# A nanobody against a ChsH2 zinc ribbon protein

The target is a ChsH2 rubredoxin-like zinc ribbon domain-containing protein from a Thorarchaeota archaeon. The site is a largely hydrophobic stretch of beta strands, bordered by prolines and charged side chains.

Target sequence: MSNIRIKASKCQECDKVIVPPRDLCPYCRHKSTGTNLIELRNEGEVLSFTELHKPPEGFNSPLKMALVKLEYDAVVLCLGAEDFNSQVEIGSLVNLTYDSEGRVRFSLE

Starting nanobody (VHH): QVQLQESGGGLVQPGGSLRLSCAASGSTSSIAAMGWYRQDPGKGRELVALIINFDTTLYAGSVKGRFTISRDNAKNTVYLEMSSLKPEDTAVYYCNAITRTRSGKLKDFWGQGTQVTVSS

The predicted pose of the binder on its target:
């Protein structure tokens, strides 16, 4: 059974891995087409989290958000899964998925 | 340290359009998300639109289909294009940036706000 893969890019200049994939590396702050597309495992670790207590319609309240570290030290800000009702802590192990609108979501492993 | 400067607010008639801009300066490489909140007198701030990781968007249900958030990463500027404006959209609109610190912690920064008034 294939696992969800997280799309990313790798900067050809500084080798940093960026999620979501980008043509312009935010760390090098300059041009150009210096990134390669890659895919990452969807497993990650929570570095920090926050909550939106008045989220948009159609989202759980509070809407949990987490900064998640993936392989190659890639870091992405994610939303809690649509049915997420668990506590999240720094160090929590999570799996990332894409929702129907292409947003990155996390759930506890 | 991120500083946010809003512009583009004003008075419009119902059905009209406005474009809000928010320019970020300072430690902008630490920005993980930018967005717009609004506040009626006597109420708390409510999310209007948020752009996460430079391209993932969220919208309040009351504005979805009418407002569009976008980001020009080269200028570190976020825009809110508002159309089909209603009197209910009258509020002070605040730009927000969510940043990450070197220790991985999240912090919010806010602009001073820009007034949008939708009135006959």
């Amino acid at each position: 059974m294939s696992n969800i893969r997280i799309k990313a890019s790798k900067c050809q200049e500084c080798d940093k891995v960026i999620v979501p994939p980008r043509d312009l590396c935010p760390y090098c702050r300059h041009k150009s087409t210096g990134t390669n597309l890659i895919e990452l495992r969807n497993e990650g670790e929570v570095l920090s989290f926050t909550e939106l207590h008045k989220p948009p319609e159609g989202f759980n309240s509070p809407l949990k958000m987490a900064l998640v570290k993936l392989e190659y030290d890639a870091v992405v800000l994610c939303l809690g899964a649509e049915d997420f009702n668990s506590q999240v802590e720094i160090g929590s192990l999570v799996n990332l998925t894409y929702d129907s609108e292409g947003r990155v979501r996390f759930s506890l492993e | 340290q991120v500083q946010l400067q809003e512009s583009g607010g004003g008075l419009v008639q119902p059905g009209g359009s406005l474009r809000l801009s928010c320019a970020a300066s300072g430690s902008t490489s630490s920005i993980a998300a930018m967005g717009w909140y609004r506040q009626d007198p006597g109420k708390g701030r409510e999310l209007v639109a948020l752009i996460i990781n430079f391209d993932t968007t969220l919208y309040a249900g009351s504005v979805k289909g009418r407002f569009t958030i976008s980001r020009d990463n080269a200028k570190n500027t976020v825009y809110l294009e508002m159309s089909s404006l209603k009197p209910e959209d009258t509020a002070v609109y605040y730009c927000n940036a969510i940043t990450r610190t070197r220790s991985g912690k999240l912090k919010d920064f806010w602009g001073q706000g820009t007034q949008v008034t939708v009135s006959s």

Residues are numbered sequentially along each chain, without an antibody numbering scheme. Every structure and outcome here is a computed prediction, and none comes from a laboratory measurement.

## CDR2 and the surface around target Leu77

Binder Asn53 rests against target Pro20 and Leu77 and hydrogen-bonds to the Leu77 backbone, while binder Thr57 grazes target Arg103. What do the mutations N53L and T57D do?

Result: The variant is a far poorer predicted binder and cannot be placed reliably on the target. A leucine side chain cannot hydrogen-bond, which may explain the loss, though the new aspartate could contribute.

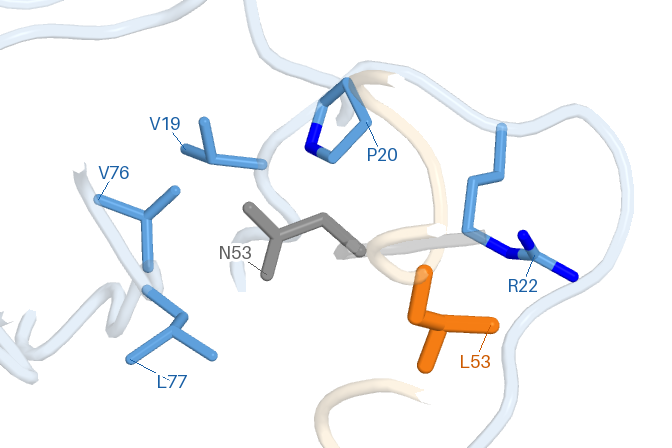
N53L is overlaid on the earlier pose near target Pro20 and Leu77, with the old side chain gray, the new one orange and target residues blue. Each close-up shows one of several predicted models, with close polar atoms joined by dashes; the text counts only contacts that most of the models share.

Binder Phe54 lies against target Arg22, and binder Asp55 just reaches target Pro20. How does the design fare with F54K and D55G?

Result: Predicted affinity falls steeply, and no dependable pose emerges. Lysine probably puts an unwelcome positive charge beside the arginine, and glycine may loosen the loop.

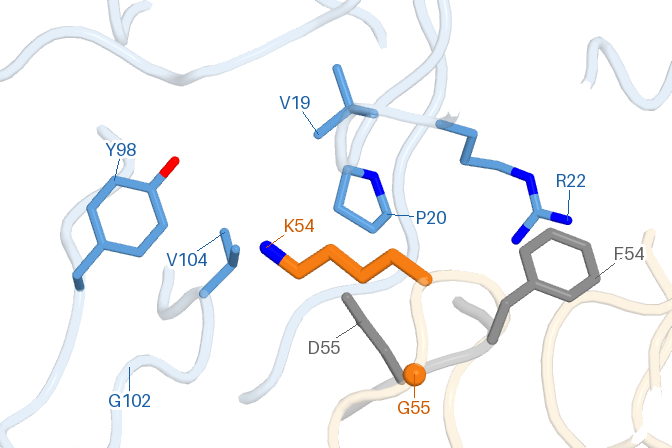
F54K and D55G are overlaid on the earlier pose near target Pro20 and Arg22.

Binder Ile52 touches target Leu77 and Leu79, and binder Thr56 meets target Arg103. What follows from I52V with T56E?

Result: The pair is predicted to be very damaging, leaving the binder's position uncertain. Valine may be too short to cover both leucines, and any attraction between glutamate and arginine fails to rescue the design.

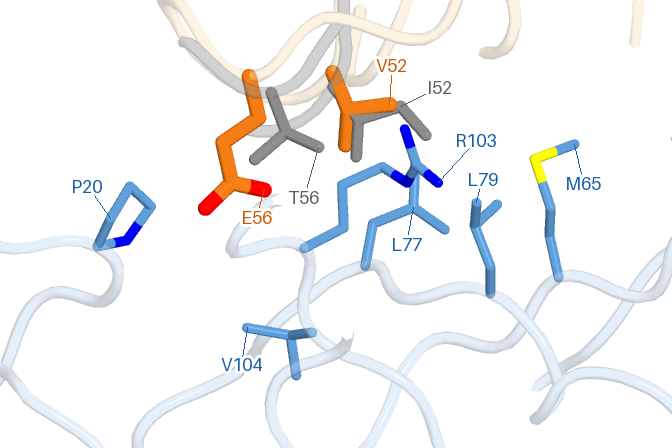
I52V and T56E appear with target Leu77, Leu79 and Arg103.

Binder Leu58 sits against target Pro56 and Phe59, and binder Tyr59 brushes the same proline. Where do L58I and Y59N leave the ranking?

Result: It is about the same, so the starting design remains the running best. Ile58 keeps both contacts and adds target Leu79, while binder Leu106 gains target Leu77. A hydrophobic side chain of equal size seems to serve equally well.

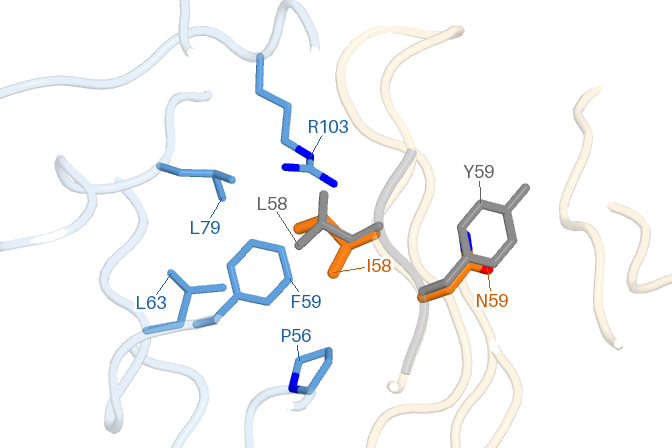
L58I and Y59N appear with target Pro56, Phe59 and Leu79.

Return to binder Asn53, bonded to the backbone of target Leu77, and binder Asp55, at the edge of target Pro20. What about N53V with D55E?

Result: This variant ranks lower, without a trustworthy pose. Valine, like leucine, lacks a polar side chain, so the missing hydrogen bond is again a suspect.

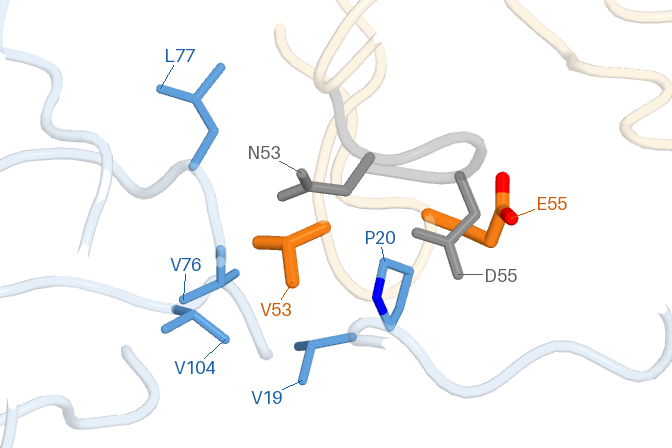
N53V and D55E appear with target Pro20 and Leu77.

Binder Phe54 leans on target Arg22, and binder Leu58 on target Pro56 and Phe59. What happens with F54Y and L58F?

Result: The combination is computed to be unfavorable, and its placement is unclear. A rigid ring may fit poorly at position 58, but this trial cannot separate the two mutations.

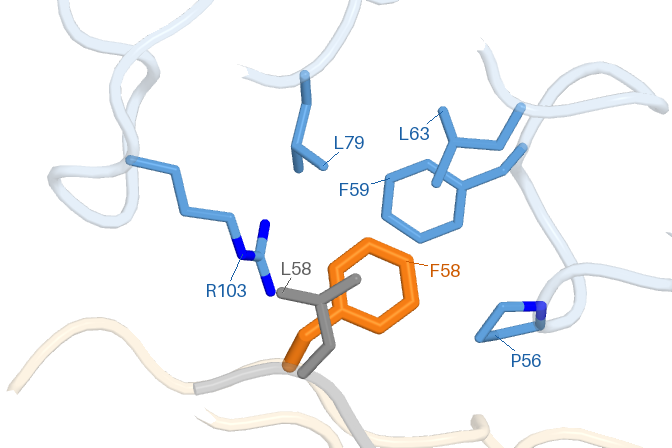
L58F appears with target Pro56, Phe59 and Leu79.

## CDR3 and the strand around target Ser48

The backbone of binder Gly104 hydrogen-bonds to target Ser48. What if G104R accompanies F54Y, the ring change beside target Arg22?

Result: Predicted affinity rises, and both mutations enter the running best. Arg104 lies along target Leu47 and forms a salt bridge with target Asp73. Tyr54 stays against Arg22, and binder Leu106 gains target Leu77. The new charge pair is a plausible cause, although neither mutation is tested alone.

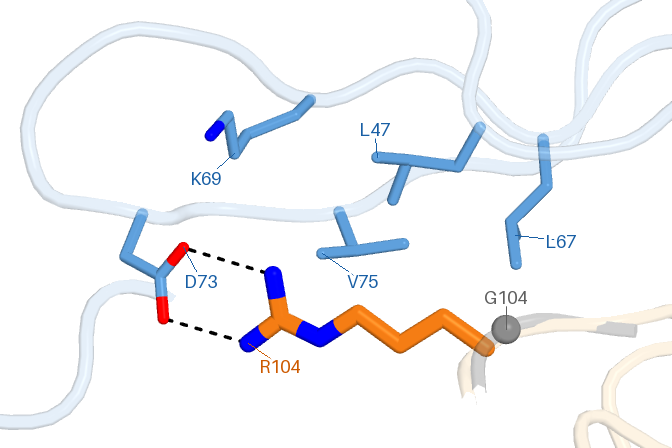
G104R appears with target Leu47, Lys69 and Asp73.

Binder Leu106 now nestles among target Ser48, Phe49, Thr50, Leu67 and Leu77, its backbone hydrogen-bonded to Ser48. Binder Leu58 touches target Phe59 and Leu79. How do L58V and L106F fare?

Result: They make a poorer predicted binder. Phe106 loses Leu67 and the hydrogen bond, and Val58 loses Leu79. The salt bridge breaks, binder Ala32 leaves target Leu77, and binder Lys64 approaches the similarly charged target Arg103. The bulkier ring may unseat CDR3, while valine may leave a gap.

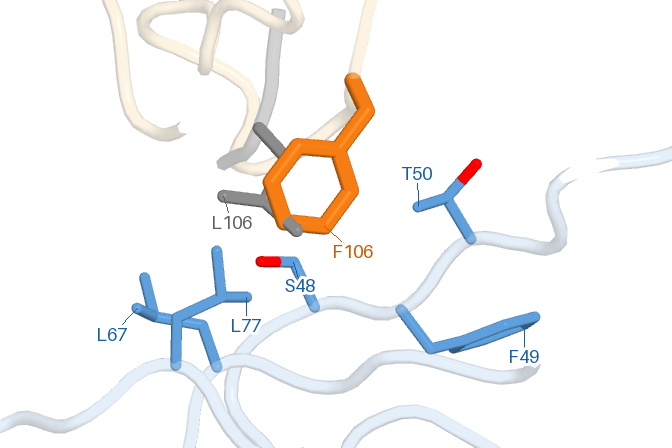
L106F appears with target Ser48, Phe49, Thr50, Leu67 and Leu77.

## CDR1 at the rim

Binder Ser30 has no lasting contact with the target. What does S30G do?

Result: It is predicted to be tolerated, with no real gain, and is not kept. Glycine makes no lasting contact either, which probably explains the indifference.

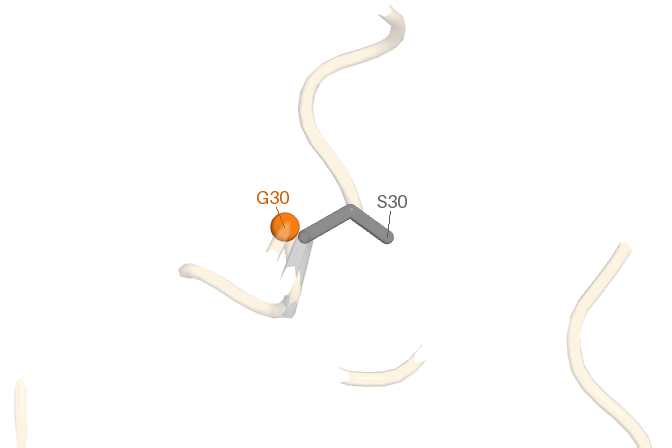
S30G is shown with no target residue near enough to draw.

Next door, binder Ser29 skims target Pro26. What about S29T?

Result: Predicted affinity hardly moves, and the running best stands. Threonine drops that faint contact, suggesting it contributes little.

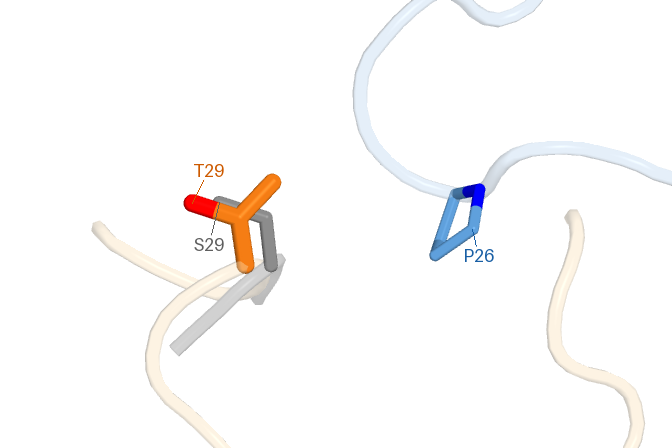
S29T appears with target Pro26.

## CDR2 and CDR3 across the strands

Binder Leu50 lightly touches target Leu52 and Met65, while binder Arg104 engages target Leu47 and Asp73. What comes of L50P with R104S?

Result: The design ranks far lower and finds no convincing pose. Serine cannot form the salt bridge, and proline may distort the binder strand leading into CDR2.

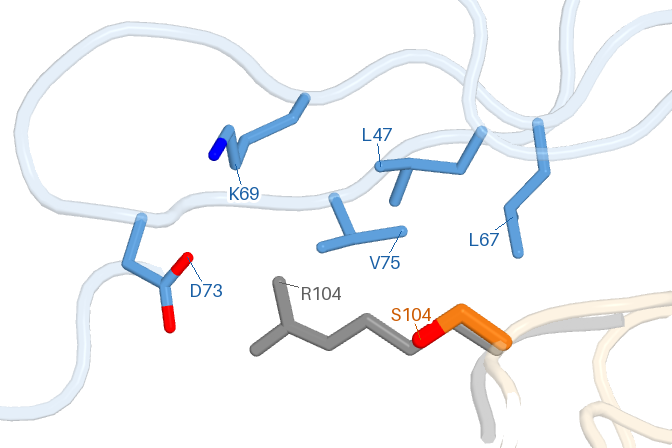
R104S is overlaid on the earlier pose near target Leu47 and Asp73.

Binder Tyr59 grazes target Pro56, and binder Leu106 spans the patch from target Ser48 to Leu67 and Leu77. What is the effect of Y59Q and L106G?

Result: They are computed to be strongly unfavorable. Gly106 holds no steady contact and the binder shifts. Its Tyr54 gains target Pro26, but its Ile52 loses target Leu79 and its Arg104 loses both partners. Since an earlier variant tolerates losing Tyr59, the missing leucine is the likelier cause.

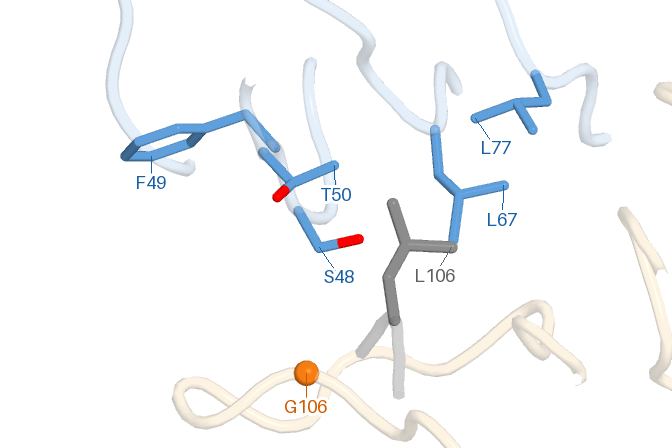
L106G appears with target Ser48, Phe49, Thr50, Leu67 and Leu77.

Consider binder Leu58, against target Phe59 and Leu79, together with binder Leu106 in that same patch. How do L58Y and L106Y compare with the running best?

Result: Predicted affinity falls sharply, and the complex has no reliable arrangement. Both spots may be too tight for rings, in keeping with the phenylalanine trials.

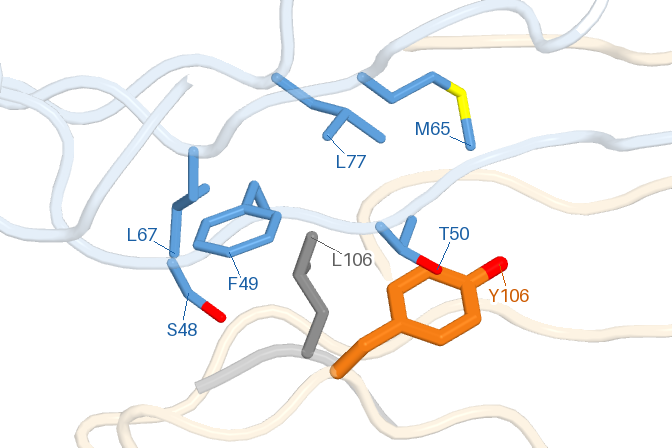
L106Y is overlaid on the earlier pose near target Phe49, Met65, Leu67 and Leu77.

## Around target Leu67 and Leu77

Binder Ala32 touches target Leu77, while binder Arg102 has no regular partner on the target. What do A32L and R102E bring?

Result: The pair is predicted to be advantageous and joins the running best. Leu32 still touches Leu77, and Glu102 remains unpartnered, so the contacts do not explain the gain. Fuller hydrophobic burial and a better charge balance are both possible.

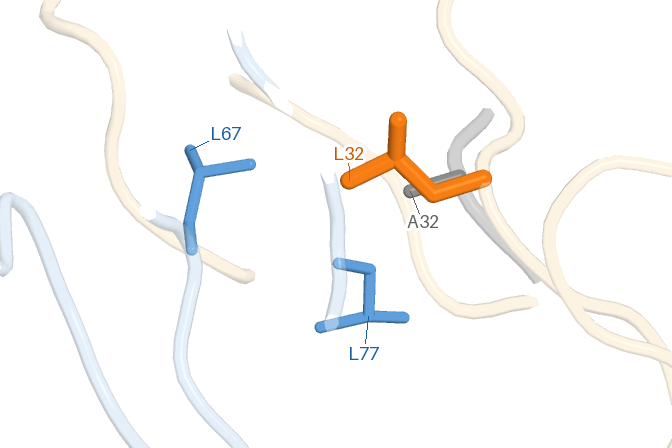
A32L appears with target Leu67 and Leu77.

Binder Tyr54 rests on target Arg22, and binder Leu106 still reaches target Ser48, Phe49, Thr50, Leu67 and Leu77. What happens with Y54H and L106T?

Result: This is a much poorer predicted binder. His54 keeps Arg22, but Thr106 loses its hold on the patch, and binder Arg104 loses its salt bridge. Threonine is probably too short and polar to anchor the loop.

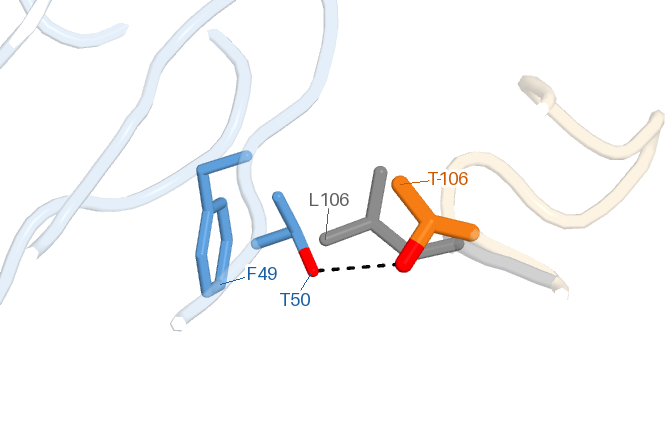
L106T appears near target Phe49 and Thr50, with the old binder overlaid on the new pose.

Binder Arg100 hydrogen-bonds to target Tyr27 and lies across target Leu67 and Val75. What does R100M do?

Result: The design ranks higher and becomes the running best. Met100 keeps Leu67 and Val75 without the hydrogen bond. This greasy surface likely prefers a flexible, neutral chain to a charged one that is costly to remove from water.

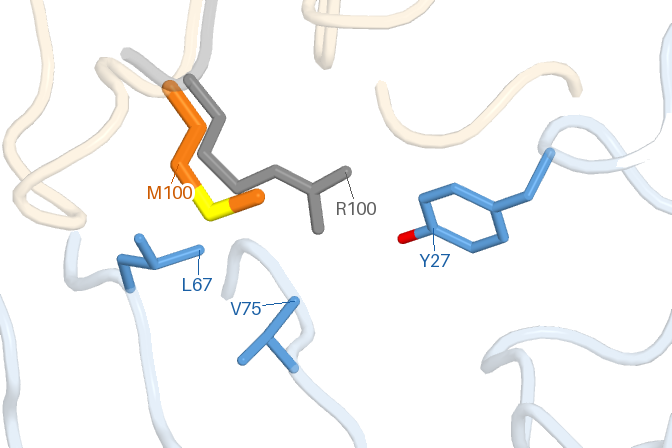
R100M appears with target Tyr27, Leu67 and Val75.

## The edge at target Pro20 and Arg103

Binder Asp55 only brushes target Pro20, and binder Thr99 makes no persistent target contact. What about D55E with T99V?

Result: The ranking is essentially unchanged, and neither mutation is kept. The longer Glu55 settles against Pro20, apparently to little effect, while Val99 stays out of contact.

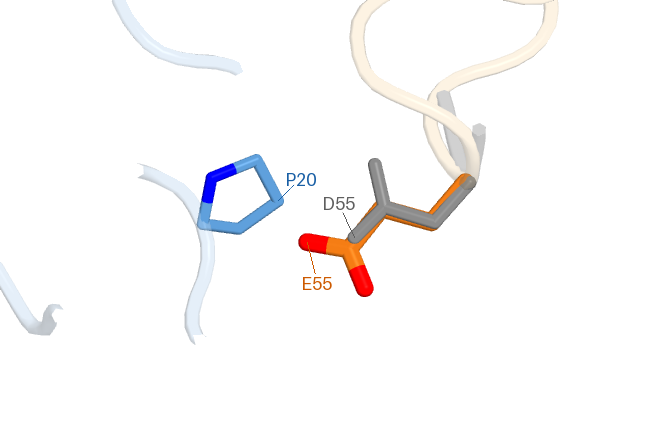
D55E appears with target Pro20.

Binder Thr56 sits against target Arg103. What if T56S accompanies D55E, beside target Pro20?

Result: Predicted affinity stays about level, and the running best is retained. Glu55 again meets Pro20, but Ser56 only skims target Gly102 and Arg103, and binder Leu58 loses a contact with that arginine. These changes may be minor or may cancel.

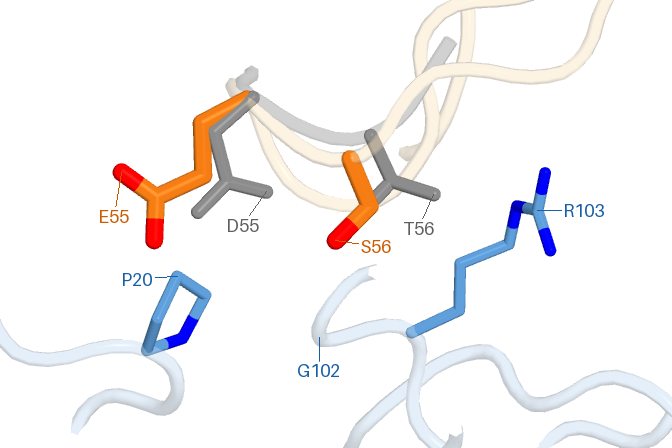
T56S and D55E appear with target Pro20, Gly102 and Arg103.

## The whole interface

The overall best design carries A32L, F54Y, R100M, R102E and G104R. It is a far better predicted binder than the start, with an interface modelled at moderate confidence.

Final sequence: QVQLQESGGGLVQPGGSLRLSCAASGSTSSILAMGWYRQDPGKGRELVALIINYDTTLYAGSVKGRFTISRDNAKNTVYLEMSSLKPEDTAVYYCNAITMTESRKLKDFWGQGTQVTVSS

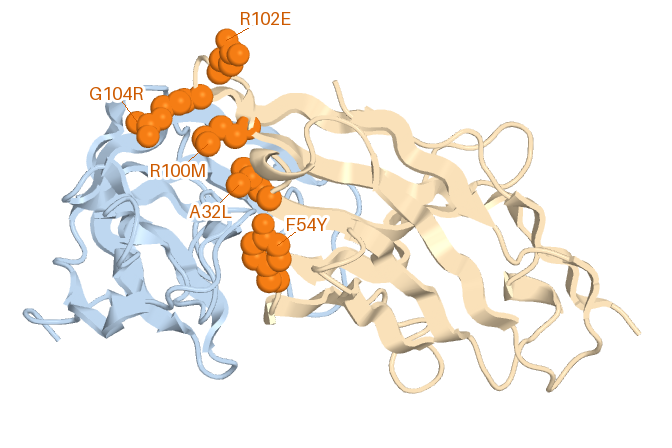
The final complex shows the target in pale blue and the binder in pale orange, with side chains that differ from the start as orange spheres.

The predictions favor nonaromatic, hydrophobic side chains over the target's strands: binder Leu106 on the patch around target Phe49 and Leu67, Met100 on target Leu67 and Val75, Leu32 and Ile52 on target Leu77, and leucine or isoleucine at position 58 on target Phe59 and Leu79. Around them, they favor binder Asn53 bonded to the target Leu77 backbone, an aromatic ring at position 54 against target Arg22, and Arg104 paired with target Asp73. Binder positions 29, 30, 55, 59 and 99 appear to allow some variation.

The changes to avoid all come from paired mutations, so individual blame is inferred. The predictions disfavor rings at binder positions 58 and 106, a small or polar residue at 106, a hydrophobic replacement for Asn53, a shortened Ile52, lysine facing target Arg22, and proline at binder position 50.